Client: How does a small binder grip a site where arginines, with their charged tips and greasy stems, lie among hydrophobic strands and loops? The target is a bacterial zinc-binding domain-containing protein.

Target sequence: MAIYRDGLKIPTQIWEAAAMHQVVMVACNATGCRNRAVFDPHGLWGVFWKRGWDDSFGAAARRFYCRPCSSAAQRRVKRASMTALPVAAPVTHRLPAPDERAWKRFLERHRG

Starting minibinder: QSYSKEEIAQIMRFFNRNRKAFRDLLGMKSVDGLSKSEVIKLVEKEFAEIAKNKGRHSVHLDQ

A model of the two together, with the target as the first chain:
């Protein structure tokens, strides 16, 4: 569920970011790491929707790993966090376009 | 790269209301004491670095 601060809606789920047309940044929070990925929110929603995954940012972040940190540690490093960005940023990862009818149907059900 | 007046306002709201996310964006321990122009310059720099670095070698969806 989105949170509100001084009238500003802040997405906390991937579908909320998609409804607000905000790109989603996934950041590695391992000490000293600056690695980031930026996703189109509709494609990201589509992947999570098809997989049946919880799309809250807390749960969804655990589906990502940092490749450089993982290589250095010789194990999967999943210290990621997710944020919807308030302005456009370059998308860095391609995902398939979502099923547009599924998205519209989902949005109608959840927005009212 | 130049942001519109509305985009600048959205960045400042983001900075002021979502400090953890902003620290994560910039990779900084603290963002206290930054001026408006410093905030905007840092965001422009980080987005340029994301675009240049091609993010593709960094954070991936786990299968």
């Amino acid at each position: 569920m989105a949170i509100y601060r001084d009238g500003l809606k802040i997405p906390t789920q991937i579908w909320e970011a998609a409804a607000m047309h905000q790109v989603v940044m996934v950041a590695c929070n391992a000490t000293g790491c600056r690695n980031r990925a930026v996703f189109d929110p509709h494609g990201l929603w589509g992947v999570f929707w098809k997989r049946g995954w919880d799309d809250s940012f807390g749960a969804a972040a655990r589906r990502f790993y940092c490749r450089p940190c993982s290589s250095a540690a010789q194990r999967r490093v999943k210290r990621a966090s997710m944020t919807a960005l308030p302005v456009a940023a370059p998308v860095t990862h391609r995902l398939p376009a979502p099923d547009e009818r599924a998205w519209k149907r989902f949005l109608e059900r959840h927005r009212g | 790269q130049s942001y519109s007046k509305e985009e600048i306002a959205q960045i400042m709201r983001f900075f002021n209301r979502n400090r953890k996310a902003f620290r994560d964006l910039l990779g900084m321990k603290s963002v206290d004491g930054l001026s408006k122009s410093e905030v905007i310059k840092l965001v422009e720099k980080e987005f340029a670095e994301i675009a240049k670095n091609k993010g593709r070698h960094s954070v991936h969806l786990d299968q």

Consultant: It has to reconcile charge, shape and backbone hydrogen bonding. Every structure and binding effect here is computed, with no experimental measurement behind it. Replacements are always in the binder, and the partners I name for them belong to the target.

Client: What do R13K, R17K and I50R do to the starting baseline?

Consultant: R13 grazes target L8, R17 contacts R5 and salt-bridges D6, and I50 rests against V38. Predicted binding is weaker, with no reliable placement. A charge beside hydrophobic V38 may be unwelcome, though the lysines could also matter.

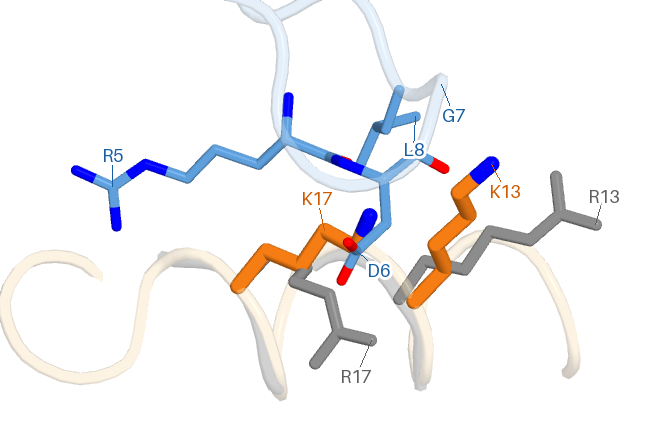
R17K and R13K overlaid on the earlier pose, with old side chains gray, new ones orange, and target R5, D6 and L8 blue. These views use one predicted model apiece and draw its polar contacts as dashes; some don't hold up in repeat predictions, and the text doesn't count them.

Client: And D24E, S58V and H60I?

Consultant: D24 hydrogen-bonds to target R36 and S81. S58 touches N35 and pairs with R67's backbone, while H60 bonds to Y65 and R67. This variant comes out ahead in the prediction and becomes the baseline. E24 keeps the S81 bond, V58 keeps N35, and I60 only brushes R63 and F64. Those losses hardly explain a gain, although binder F14 newly reaches Q22 and A84.

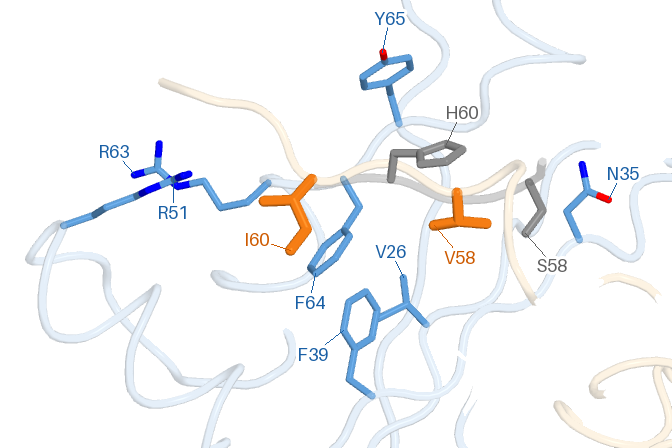
S58V and H60I near target N35, R63, F64 and Y65.

Client: What about I50R, V58R and V59A?

Consultant: I50 lies against target R36, V38 and P90, V58 meets N35, and V59 skims F64 and Y65. The variant ranks far worse and has no dependable pose. Extra arginines plausibly suit this positive surface poorly.

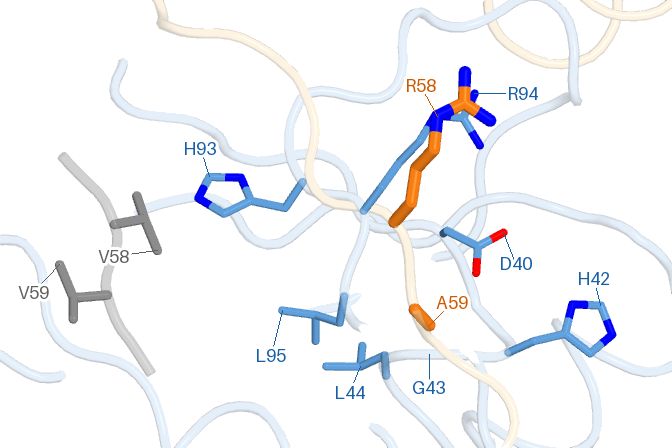
V58R and V59A overlaid on the earlier pose, near target H42, H93 and R94.

Client: Suppose we take F14K, I50M and A51F.

Consultant: F14 covers target Q22, A84, L85 and P86, while I50 and A51 share P90. Predicted binding is much weaker, and the placement is uncertain. Losing an aromatic ring and crowding P90 are both possible causes.

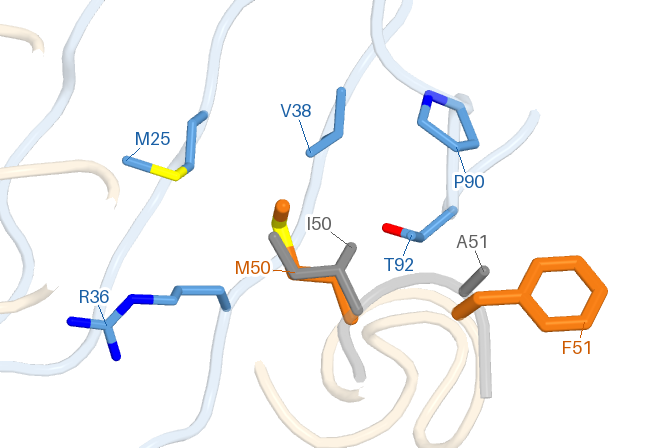
I50M and A51F near target R36, V38 and P90.

Client: How do I11T, H57N and I60D fare?

Consultant: I11 touches target A88, H57 grazes R67, and I60 brushes R63 and F64. This is expected to be a much stronger binder, so all three carry forward into the baseline. T11 meets P86, and N57 hydrogen-bonds to R67 and H93. D60 pairs with Y65's backbone and salt-bridges R67. Matching polar groups to this strand edge probably helps, though no replacement is isolated.

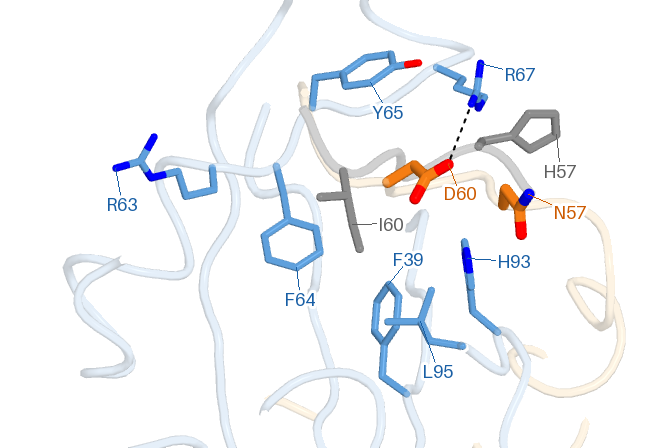
I60D and H57N near target Y65, R67 and H93.

Client: What happens with T11I, N18D and V58S?

Consultant: T11 rests against target P86, N18 skims I10 and A84, and V58 contacts N35 and R67's backbone. The variant ranks worse. S58 keeps both contacts and D18 meets I10, but I11 only grazes V87, and binder F14 loses Q22, A84 and L85. The first helix may sit less well.

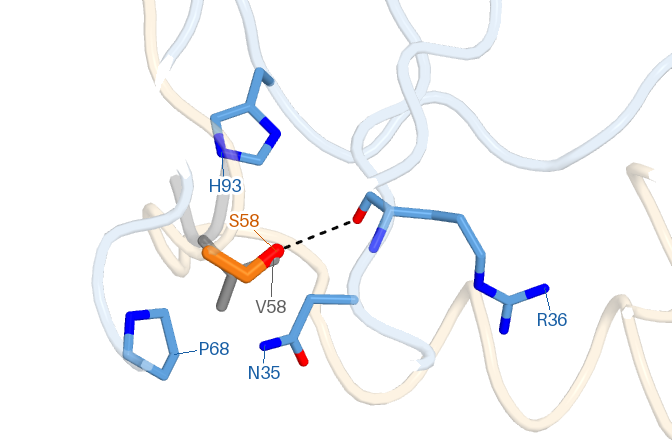
V58S near target N35, R36 and P68.

Client: And F47L, I50W and K54Y?

Consultant: F47 lies along target A88, A89 and P90, I50 spans R36, V38 and P90, and K54 touches T92. These come out far behind in the prediction, without a trustworthy pose. Tryptophan may be too bulky, and leucine may cover the loop less fully.

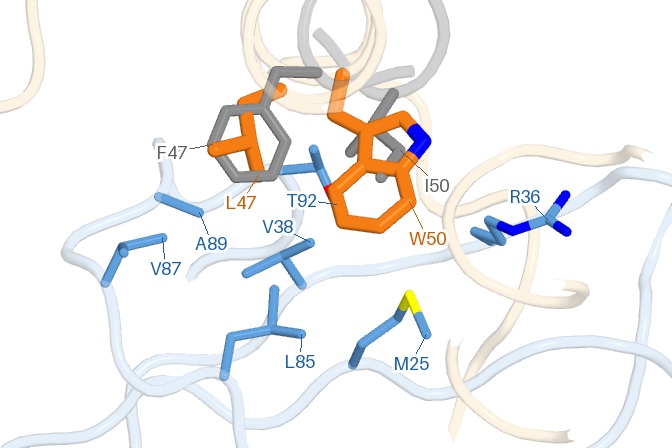
I50W and F47L near target R36, V38 and A89.

Client: What of E24L, E49Q and I50V?

Consultant: E24 touches target T83, E49 grazes R36, and I50 has those same three partners. Predicted binding is weaker. L24 adds A27 and S81, and Q49 still grazes R36, but V50 no longer reaches V38. The extra carbon of isoleucine may matter, as may the two lost negative charges.

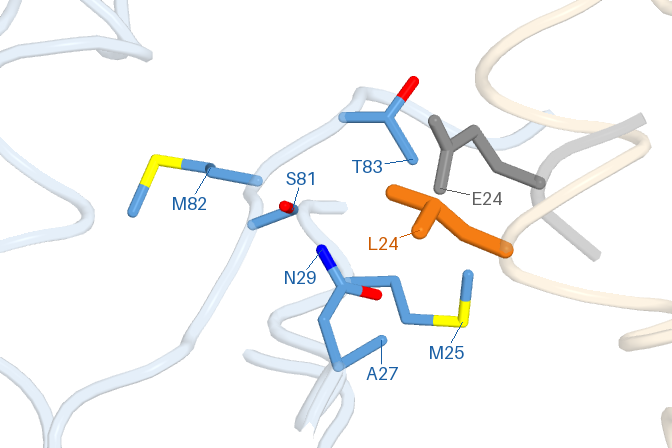
E24L near target A27, S81 and T83.

Client: What if N57H, V58S and D60H restore the starting residues there?

Consultant: N57 bonds to target R67 and H93, V58 touches N35, and D60 salt-bridges R67. The variant ranks worse. Backbone pairing survives at 58 and 60, but H57 loses its bonds and H60 lacks the salt bridge. Binder N53 and G55 also release T92, suggesting a looser neighboring loop.

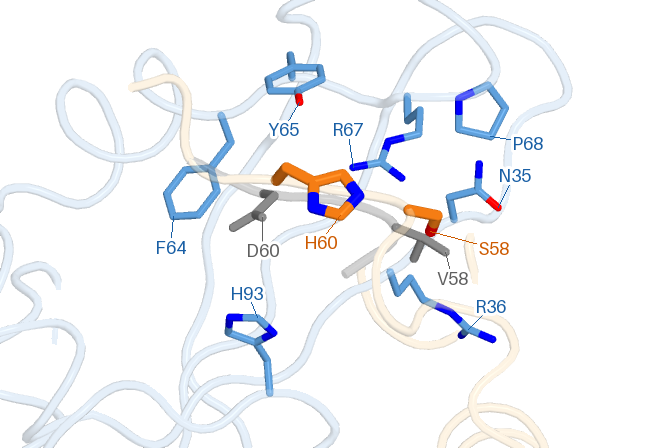
V58S and D60H near target N35, Y65 and R67.

Client: How about F15E, A21G and L61I?

Consultant: F15 covers target L85 and P86, A21 skims T83 through L85, and L61 nestles against F48, R63 and F64. A weaker binder is expected. E15 merely brushes L8, G21 grazes M25 and T83, and I61 trades F48 and R63 for W53. Carboxylate is probably a poor substitute for the ring, and glycine may loosen its helix.

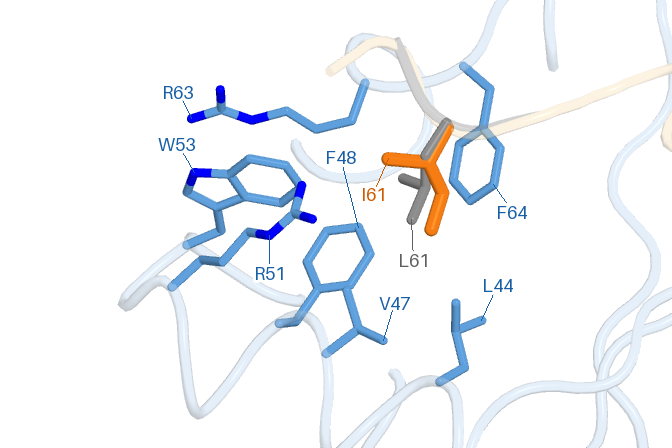
L61I near target F48, W53, R63 and F64.

Client: And E6D, N57H and V58S?

Consultant: E6 has no stable partner, N57 bonds to target R67 and H93, and V58 meets N35. This comes out behind in the prediction. D6 remains unengaged, H57 touches P68 instead, and S58 loses N35. With D60 retained, the result suggests that 57 or 58 matters too.

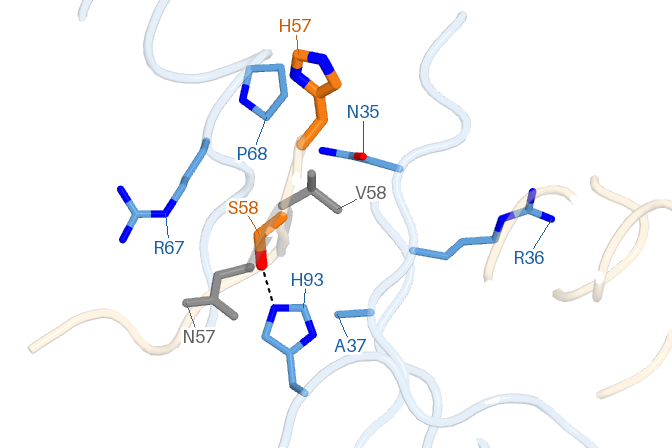
V58S and N57H near target N35, R67, P68 and H93.

Client: What follows from F14L, F15M and V59E?

Consultant: Both phenylalanines cover target L85 and P86, while V59 sits among V26, N35, R36 and F64. Predicted binding is far weaker. L14 only skims L8, M15 keeps P86, and E59 loses that pocket, grazing R67 and H93. Two hydrophobic anchors seem to suffer together.

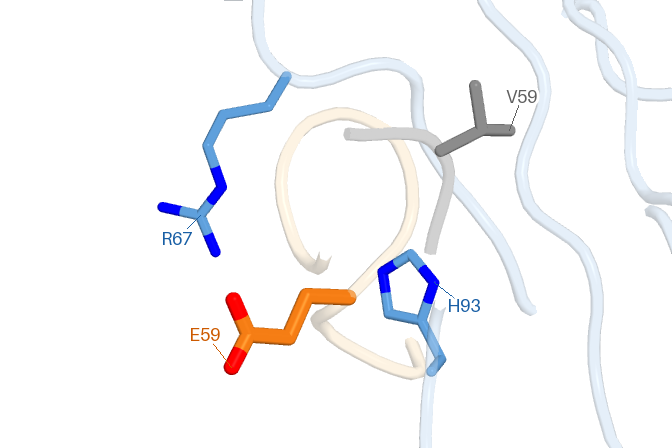
V59E near target R67 and H93, with the old binder overlaid on the new pose.

Client: What about N57Q, V59L and D60S?

Consultant: N57 bonds to target R67 and H93, V59 fills that pocket, and D60 pairs with Y65 and R67. The variant ranks about the same, so the baseline stays. Q57 loses its bonds, but L59 adds C66, and S60 hydrogen-bonds to R67 while keeping the backbone pairing. Fuller packing may offset the polar losses, so the salt bridge appears replaceable.

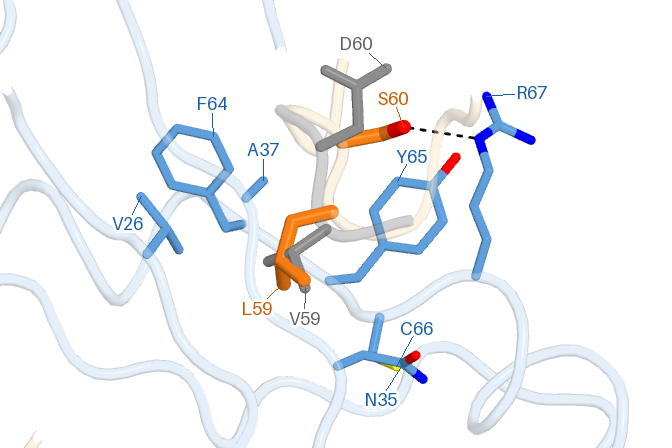
V59L and D60S near target V26, F64, C66 and R67.

Client: And L25I, V58H and D62N?

Consultant: L25 touches target L85 and bonds through its backbone to R34 and R36. V58 meets N35, and D62 salt-bridges R76 and K78. The variant ranks much worse, with no convincing pose. Neutralizing D62 is a plausible cause, but the other replacements could contribute.

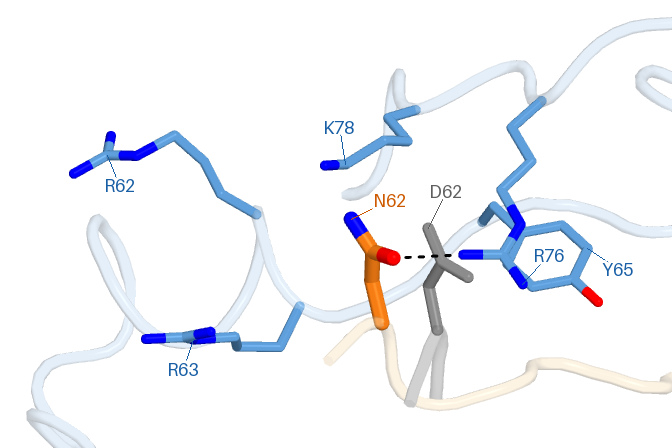
D62N near target R63, Y65, R76 and K78.

Client: How do L26D, D60A and D62L compare?

Consultant: L26's backbone bonds to target R34, and the aspartates pair with R67, R76 and K78. This is expected to be a far weaker binder. The pose shifts and D26 disengages. A60 and L62 keep their backbone pairing but cannot form salt bridges, so contact alone seems insufficient against these charges.

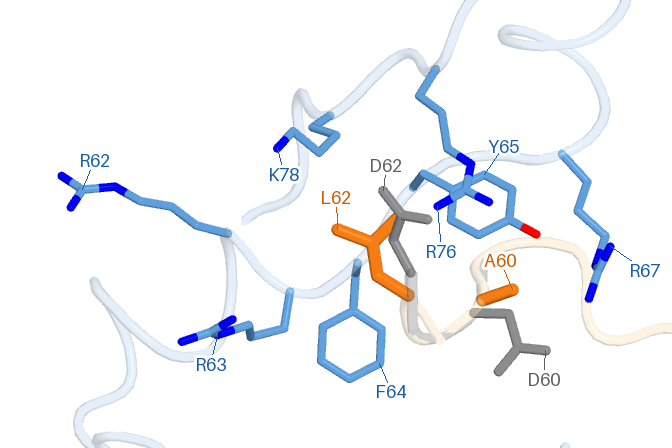
D62L and D60A near target Y65, R67, R76 and K78.

Client: What do R17K, L26A and L61I give?

Consultant: R17 touches target L8, L26 bonds to R34, and L61 meets F48, R63 and F64. They come out well behind in the prediction. K17 and A26 have no lasting partners, while I61 keeps F64 and moves to V47 and W53. Since L26 bonds through its backbone, its side chain may help by supporting the binder's fold.

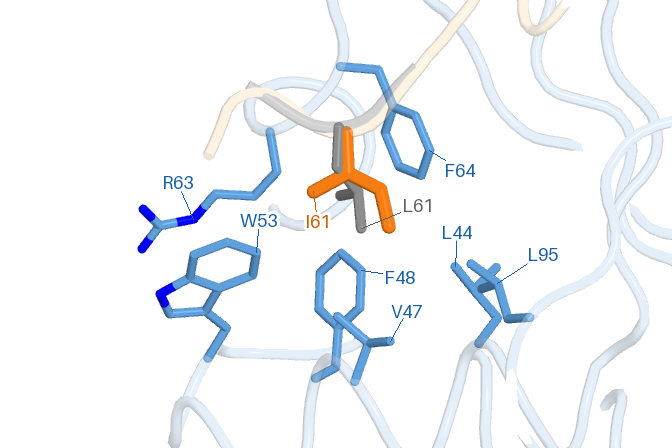
L61I near target V47, F48, W53 and F64.

Client: And F14Y, L26E and I50T?

Consultant: F14 covers target Q22 and A84 through P86, L26 bonds to R34, and I50 spans R36, V38 and P90. Predicted binding is much weaker. The pose shifts, Y14 moves to M25 and T83, E26 disengages, and T50 makes only glancing contacts. Added polarity probably unsettles these hydrophobic positions.

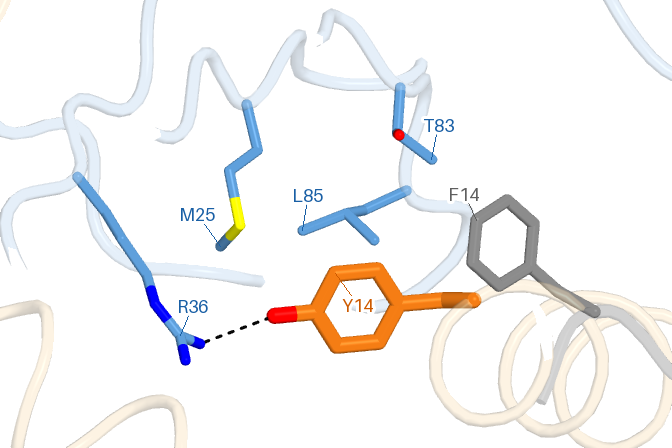
F14Y near target M25, T83 and L85, with the old binder overlaid on the new pose.

Client: Which design is best overall?

Consultant: The one carrying I11T, D24E, H57N, S58V and H60D. It ranks far better than the start, with a confidently modelled interface.

Its sequence: QSYSKEEIAQTMRFFNRNRKAFRELLGMKSVDGLSKSEVIKLVEKEFAEIAKNKGRNVVDLDQ

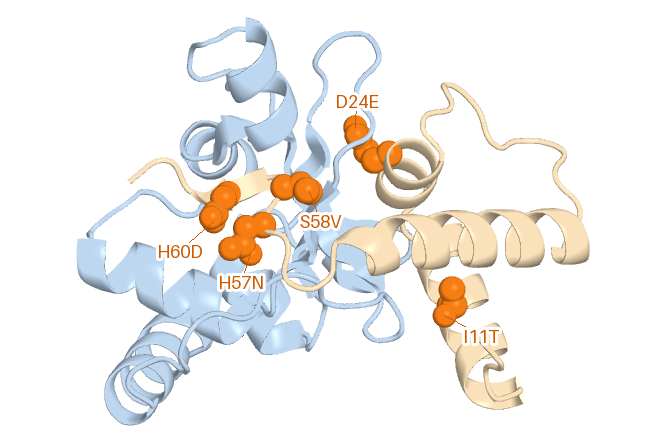
The whole final complex, with the target pale blue, the binder pale orange, and side chains that differ from the start as orange spheres.

Client: So what does this target want?

Consultant: The predictions favor hydrophobic cover: binder F14 and F15 over target L85 and P86, F47 and small A51 at P90, and I50 against V38. They also favor a binder strand paired with target R63, Y65 and R67, with valine or leucine at 59 and leucine at 61 pointing toward target F64.

Around that, they favor binder N57 bonding to target H93, V58 beside N35, aspartate or perhaps serine at 60 facing R67, and D62 facing R76 and K78. Binder L25, L26 and E46 hold target R34 and R36. Since replacements come in groups, individual blame is tentative, but the predictions argue against charging the hydrophobic anchors, swapping out I50 or L26, and neutralizing D62.